# A nanobody against the helical face of a MerR-type domain

The surface covered by this nanobody is an almost entirely helical face of a bacterial HTH merR-type domain-containing protein. Methionine, leucine and aromatic side chains lie there among charged and polar groups.

Target sequence: MLIGELAKTTGLSKDTIRFYEKMGLIDADERQAGTRTYKEFSPLMVERLMMITQGKSLGFTLNEIKYLIQAWGNDIMPTDEKIRVIDSKLEEISEKIQQLEQIKIYLTAKRNGIIGKADIVSG

Starting nanobody: QLQLVESGGGLVQAGGSLRLSCTASGSDLNMGWFRQGPGKEREFVAYIFWDGGTAYYADSVKGRFTISRDNAKNTLYLQMNSLKSEDTAVYYCSAYYGFGPSRRVWGKGTRVTVSS

Structure prediction before any mutation:
């Protein structure tokens, strides 16, 4: 696949795909057509890019995703380390849920204060 | 060891429909469909995340093909509508665990022939 087709299929920008290649998250082959050189991606890179996208949506950094692909993906990571990685992310998510709950409480109180003032004025 | 068995291929008229199935011997798999047309390299068709939520499609099949999965049966589906002669190919199921595409398993393939 050329980079344009890969970007269209995955919904990622060409710049994002180039950045992931530079980081070693995806691979391309260099091809030559006459005097021109171009990069061609295996169709398997669609799945790799979607895995990266989903890893980010789960709260993993790109460096963490690279490590997961290299260690977990090659069956090098022990089961207890897999559990620790998941438990660490669950803890981070729990902390974020708690923060968002506090923001929700604050904004609810602010909204209720506005409604109370509007009722008094329009009275 | 992980095994994949595809079914549902056949001969169909252009504009017709087929449903492909792929049954896996394992669970919690990332799964997708690829195809290889005559004299062509294997190309991506569709991908679905293990939870059945998000699906991705090659541009050439968007709006015509639907990927889905039944995790209780460890089965992946590809509903193919509005088939064109260009869709003629051997369709392969692909699967792997976790972040492990280096340990990908392929099915033997199921042949789809679209006649004009």
């Amino acid at each position: 696949m050329l980079i344009g087709e890969l970007a269209k299929t995955t919904g990622l920008s060409k710049d994002t795909i180039r950045f992931y290649e530079k980081m070693g998250l995806i691979d391309a082959d260099e091809r030559q057509a006459g005097t021109r050189t171009y990069k061609e991606f295996s169709p398997l890179m669609v799945e790799r890019l979607m895995m990266i996208t989903q890893g980010k949506s789960l709260g993993f950094t790109l460096n963490e995703i690279k490590y997961l692909i290299q260690a977990w993906g090659n069956d090098i990571m022990p089961t207890d380390e897999k559990i620790r990685v998941i438990d660490s992310k669950l803890e981070e998510i729990s902390e974020k849920i708690q923060q968002l709950e506090q923001i929700k409480i604050y904004l609810t109180a602010k909204r209720n204060g506005i409604i109370g003032k509007a009722d008094i004025v329009s009275g | 060891q992980l095994q994949l068995v595809e079914s549902g291929g056949g001969l169909v008229q252009a504009g017709g429909s087929l449903r492909l199935s792929c049954t896996a011997s394992g669970s919690d798999l990332n799964m997708g469909w690829f195809r290889q047309g005559p004299g062509k390299e294997r190309e991506f068709v569709a991908y679905i995340f293990w939870d059945g939520g998000t699906a991705y499609y090659a541009d050439s099949v968007k709006g015509r093909f639907t990927i889905s999965r039944d995790n209780a049966k460890n089965t992946l589906y590809l509903q193919m509508n509005s088939l064109k002669s260009e869709d003629t190919a051997v369709y392969y199921c692909s699967a792997y665990y976790g972040f492990g595409p280096s340990r990908r398993v392929w099915g033997k393939g199921t042949r789809v022939t679209v006649s004009s």

Residues are numbered sequentially along each chain, without an antibody numbering scheme. Every structure and outcome below reflects a computed picture of the interface, and none comes from an experiment. Each mutant is compared with the parent, the best design up to that point.

## The CDR3 loop

The double mutation F99L and G100S, in the nanobody's third hypervariable loop (CDR3), is expected to reduce affinity. In the parent, Phe99 rests against the target's Met51, Leu68, Ile69 and Trp72, while Gly100 grazes target Gly73. The mutant has no reliable pose. A smaller hydrophobic side chain or a less flexible backbone could be responsible.

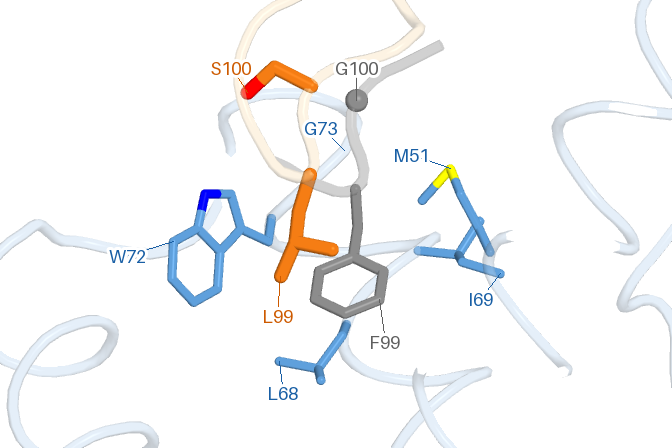
F99L and G100S, with old side chains in gray, new ones in orange, and target Met51, Leu68, Ile69, Trp72 and Gly73 in blue. Each close-up shows one of several predicted models, with close polar atoms joined by dashes; a bond that most other predictions lack is treated as absent in the text.

With F99I and P101A, predicted binding is weaker. This mutant gives up both the aromatic ring and a proline that lies against target Met51, and its placement is uncertain. Isoleucine may fit the hydrophobic patch poorly, or alanine may loosen the loop.

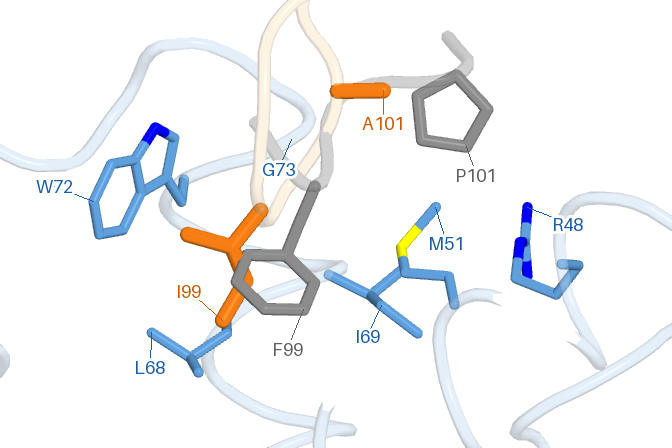
F99I and P101A, laid onto the parent's pose, near target Met51, Leu68, Ile69 and Trp72.

R104N is expected to hurt greatly. The parent's Arg104 lies along target Leu44 and forms a salt bridge with target Glu47. Asparagine is short and neutral, so it cannot keep that ion pair, which may explain why no convincing complex emerges.

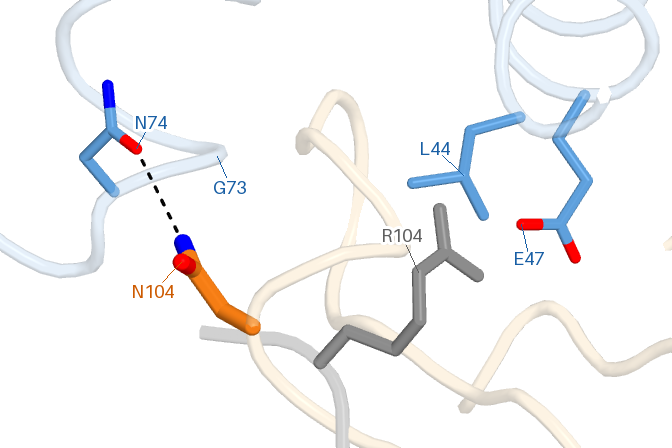
R104N beside target Leu44, Glu47, Gly73 and Asn74.

For F49T with F99E, the predicted effect is strongly negative. The binder loses Phe49, which meets target Gln54, along with Phe99, and cannot be placed with confidence. Burying a carboxylate in the patch that Phe99 occupies is probably costly, although the two mutations cannot be separated here.

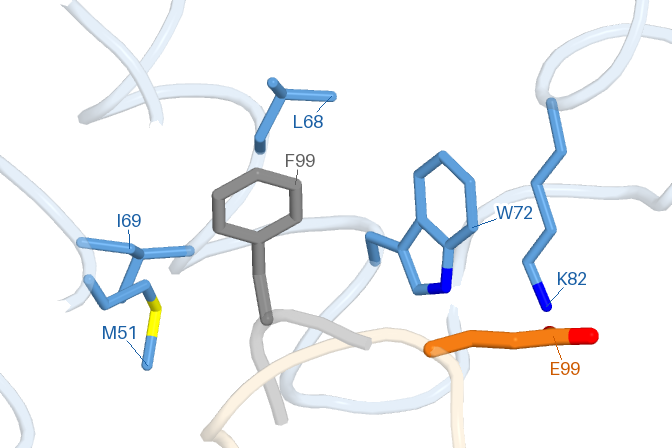
F99E, laid onto the parent's pose, with target Met51, Leu68, Ile69, Trp72 and Lys82.

P101F leaves predicted binding about the same, and the starting design remains the parent. Where proline touches target Met51, the new ring reaches target Leu68, Ile69 and Trp72, and its backbone hydrogen-bonds to that of Gly73. Other contacts appear too, but the binder's Phe99 loses target Met51 and Leu68. The rings may simply compete for one surface.

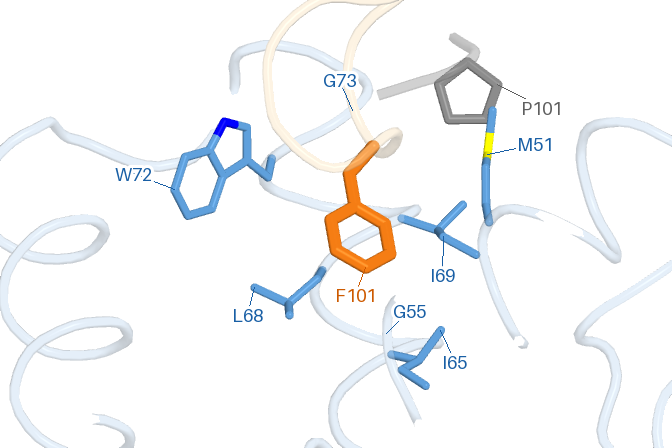
P101F, with the parent laid onto the new pose, near target Met51, Leu68, Ile69, Trp72 and Gly73.

## The surface around target Met50

Y56I, on the flank of CDR2, is expected to enhance affinity, and this mutant becomes the parent. Isoleucine keeps the tyrosine's contact with target Met50, and the binder's Phe49 now reaches that methionine as well. A compact hydrophobic side chain may let its neighbors settle more closely.

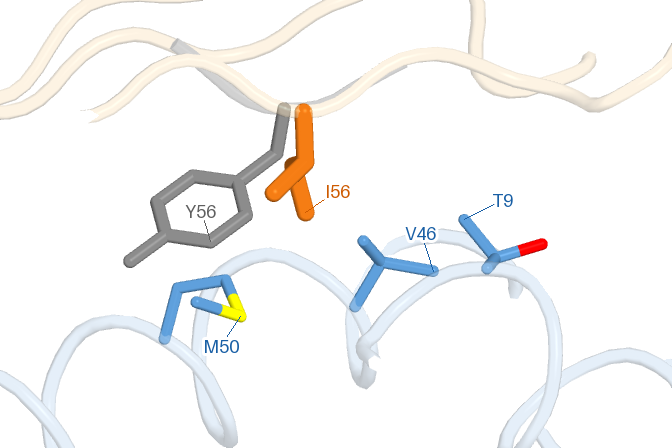
Y56I beside target Thr9, Val46 and Met50.

The I56E mutant is predicted to bind far more weakly. It replaces a nonpolar partner of target Met50 with a charge, and no dependable pose results. Position 56 appears to need a side chain that sheds water easily, as isoleucine does and glutamate does not.

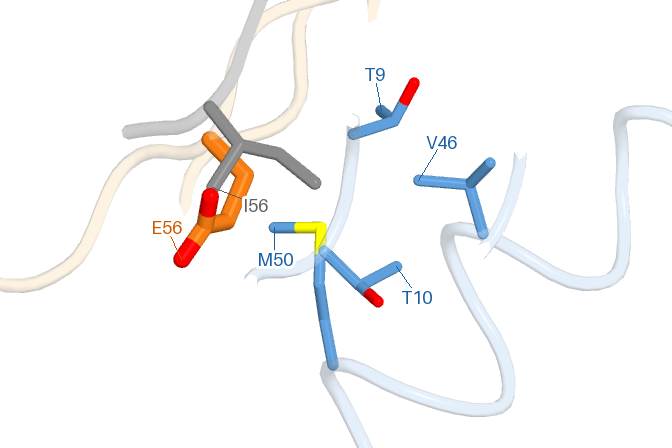
I56E with target Thr9, Thr10, Val46 and Met50.

## The face from target Met51 to Gly73

Y96Q and G98L together are expected to help, and both are carried forward. Position 96 only brushes target Glu47 and Met51, before and after. Gly98 scarcely reaches Met51, whereas Leu98 lies against target Gln54, suggesting that it fills vacant space. The binder's Phe99 shifts from target Met51 and Ile69 toward Leu58, its Ile56 gains target Thr9, and its Ser94 hydrogen-bonds to Glu47. Neither mutation can be credited alone.

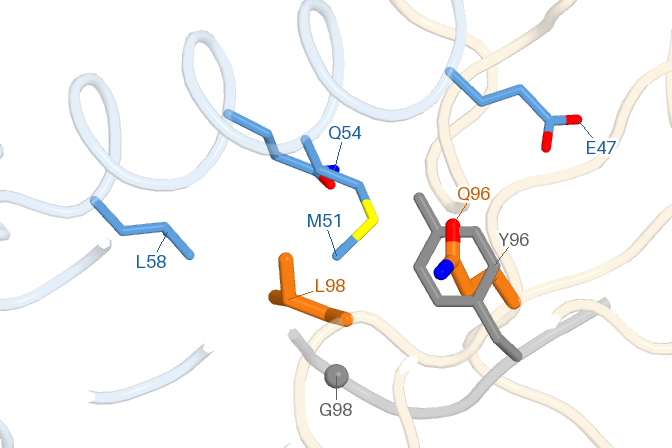
Y96Q and G98L near target Glu47, Met51, Gln54 and Leu58.

Combining I56Y with F99S makes predicted binding much weaker. In the parent, Ile56 meets target Thr9 and Met50, and Phe99 sits against target Leu58, Phe60 and Trp72. The mutant's pose is unresolved. It restores the less favored tyrosine and removes a large nonpolar surface, so both changes probably contribute.

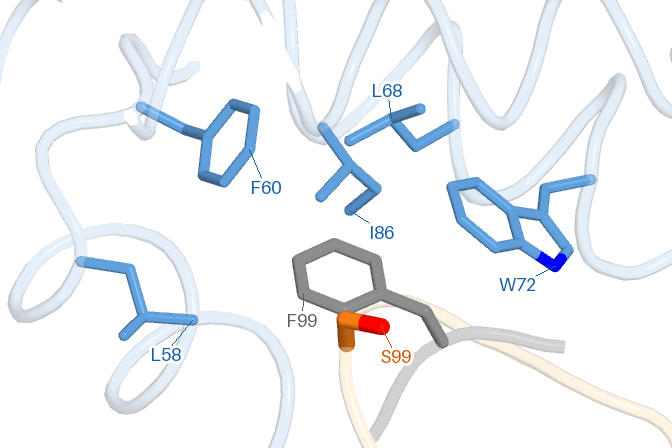
F99S among target Leu58, Phe60, Leu68, Trp72 and Ile86.

S102Y is expected to make little difference and is not kept. Both residues touch target Gly73 and hydrogen-bond to it backbone to backbone. Tyrosine adds contact with target Arg48 and Met51, including a hydrogen bond to the arginine. These extra contacts do not explain the neutral result.

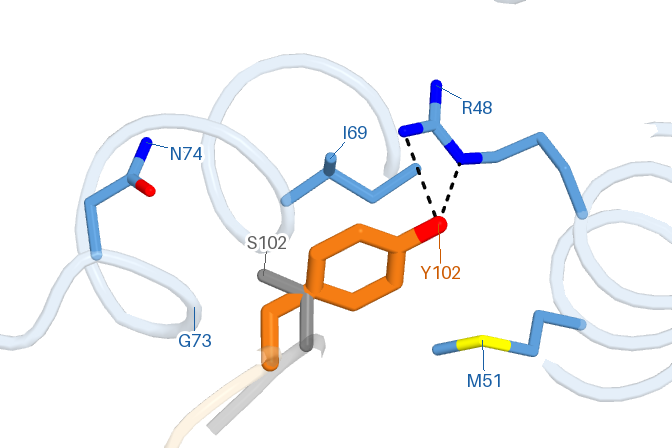
S102Y with target Arg48, Met51, Ile69, Gly73 and Asn74.

## The helix from target Leu44 to Gln54

The predicted effect of F49K with W50S is negative. Phe49 covers target Met50 and Gln54, whereas lysine finds no lasting partner, and the binder's Ile56 loses target Thr9. Position 50 only skims Gln54 in either form, so loss of the phenylalanine is the likelier cause, though it is not isolated.

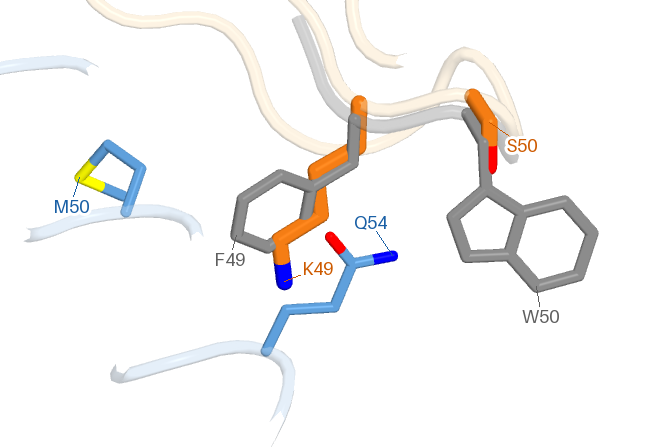
F49K and W50S beside target Met50 and Gln54.

Q96F paired with R104F is expected to reduce affinity. Phe96 makes fuller contact with target Glu47 and Met51 than glutamine does, and Phe104 still lies against target Leu44 and Glu47, but the salt bridge disappears. As with R104N, losing the positive charge is a plausible cost, since aromatic rings offer a carboxylate little compensation.

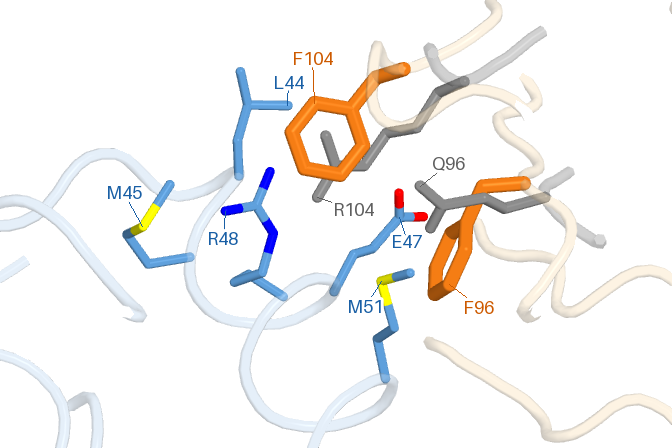
Q96F and R104F near target Leu44, Glu47, Arg48 and Met51.

The Y97R mutant is predicted to bind more tightly and becomes the parent. Tyrosine has no consistent target contact, and arginine merely grazes target Met51, so direct contacts explain little. The effect may come through the shape of the loop: the binder's Leu98 gains target Met51 and Leu68, while its Phe49 gains target Thr53.

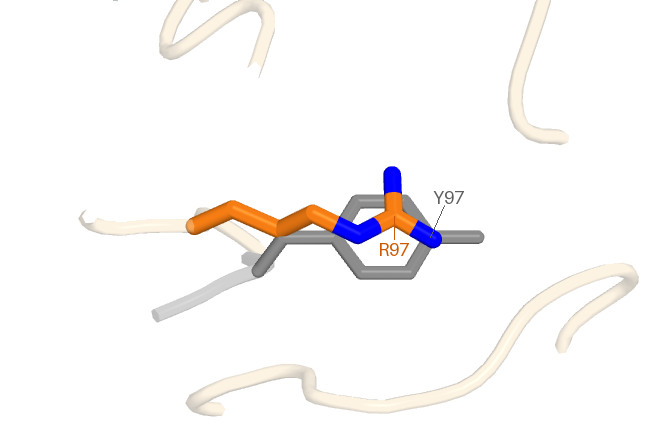
Y97R, with no target residue close enough to be drawn.

## The hydrophobic patch and its rim

With L98F and S102N, predicted binding is stronger, and both mutations pass into the parent. Phe98 retains the leucine's contacts with target Met51, Gln54 and Leu68 and extends to Gly55, Leu58 and Phe60, while the binder's Phe99 gives up Leu58 and Leu68. Asn102 keeps the serine's links to target Gly73 and adds hydrogen bonds to target Asn74 and the backbone of Ile69. Fuller packing, better polar pairing at the rim, or both may account for the gain.

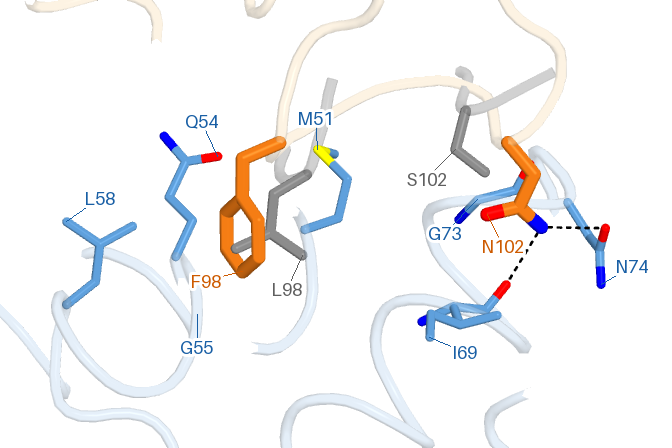
L98F and S102N with target Met51, Gln54, Gly55, Leu58, Ile69, Gly73 and Asn74.

F99S on its own is expected to reduce affinity sharply. Phe99 nestles against target Phe60, Trp72 and Ile86, whereas serine only brushes Trp72 and Gly73. The binder's Phe98 also loses target Gln54, and its Asn102 loses the backbone-to-backbone bond with Gly73. This mutant isolates position 99 and suggests that the ring both fills the patch and steadies the loop, consistent with the earlier replacements there.

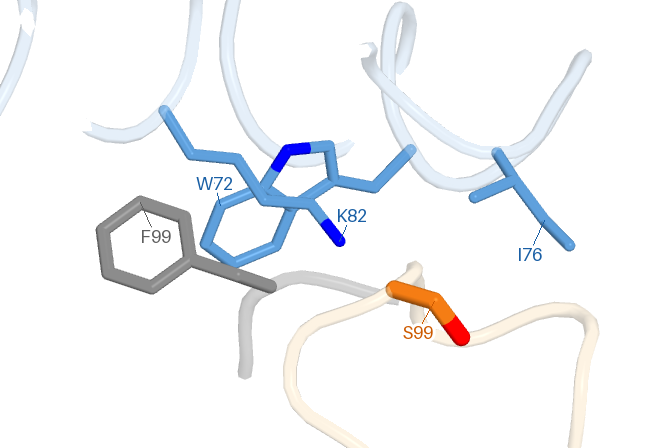
F99S, with the parent laid onto the new pose, near target Trp72, Ile76 and Lys82.

## The surroundings of target Glu47

Y47I together with Q96Y is expected to hurt. The binder's Tyr47 spans target Glu47 and Met50, but isoleucine reaches only the glutamate. Tyr96 adds Glu47 to the glutamine's contact with target Met51, while the binder's Phe98 loses target Gln54. Reduced cover of Met50 or added bulk beside the carboxylate could be responsible.

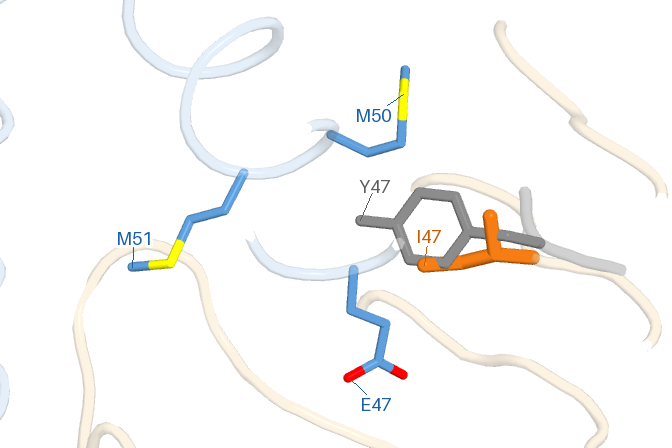
Y47I beside target Glu47, Met50 and Met51.

For W50R with S94H, predicted binding is far weaker. Ser94 hydrogen-bonds to target Glu47, whereas histidine presses against it without that bond, and the binder's Phe34 loses its contact there. Arg50, like the tryptophan, makes only glancing contact, while the binder's Arg104 now lies near the like charge of target Arg48. Crowding around Glu47 is a reasonable explanation, although a contribution from W50R cannot be excluded.

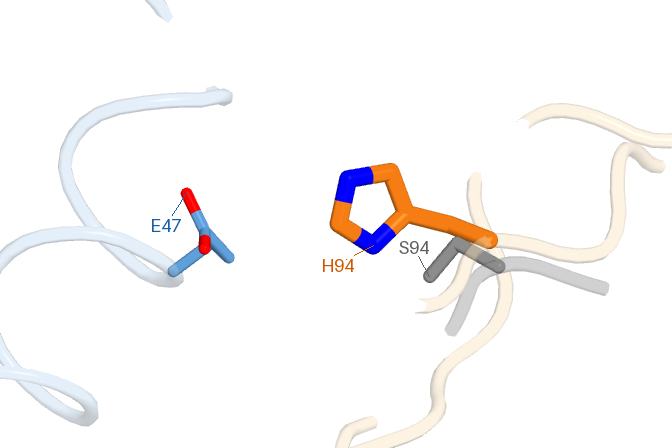
S94H next to target Glu47.

## The interface as a whole

The best design carries Y56I, Y96Q, Y97R, G98F (by way of leucine) and S102N. It is predicted to bind far more tightly than the starting nanobody, and its interface is modelled with confidence.

Final nanobody: QLQLVESGGGLVQAGGSLRLSCTASGSDLNMGWFRQGPGKEREFVAYIFWDGGTAIYADSVKGRFTISRDNAKNTLYLQMNSLKSEDTAVYYCSAQRFFGPNRRVWGKGTRVTVSS

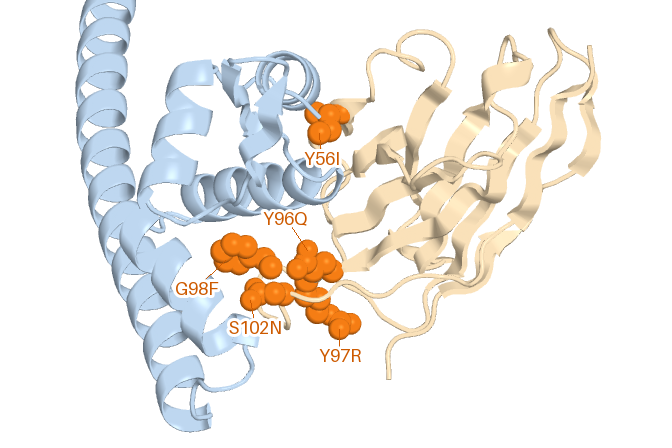
The final complex, with the target in pale blue, the binder in pale orange and side chains that differ from the start as orange spheres.

The predictions favor a binder that fills the target's hydrophobic patch with aromatic rings. The binder's Phe98 spans target Met51, Leu58, Phe60 and Leu68, and its Phe99 meets target Phe60, Trp72 and Ile86. At the rim, the binder's Asn102 offers hydrogen bonds to the target backbone and Asn74. Arginine is preferred to tyrosine at binder position 97, probably for indirect reasons.

Around target Glu47, the favored arrangement is a long, positive side chain at binder position 104 and a small hydrogen-bond donor at 94, with glutamine tentatively preferred to an aromatic at 96. Target Met50 suits the nonpolar surfaces of the binder's Tyr47, Phe49 and compact Ile56. The framework's Phe34, Phe44 and Trp106 cover target Pro43, Leu44 and Val46, although no mutant tests them.

The predictions disfavor replacing Phe99, removing the charge at binder position 104 or introducing a negative charge at 56. Paired mutations also argue, less directly, against lysine at 49, a smaller side chain at 47 and added bulk at 94.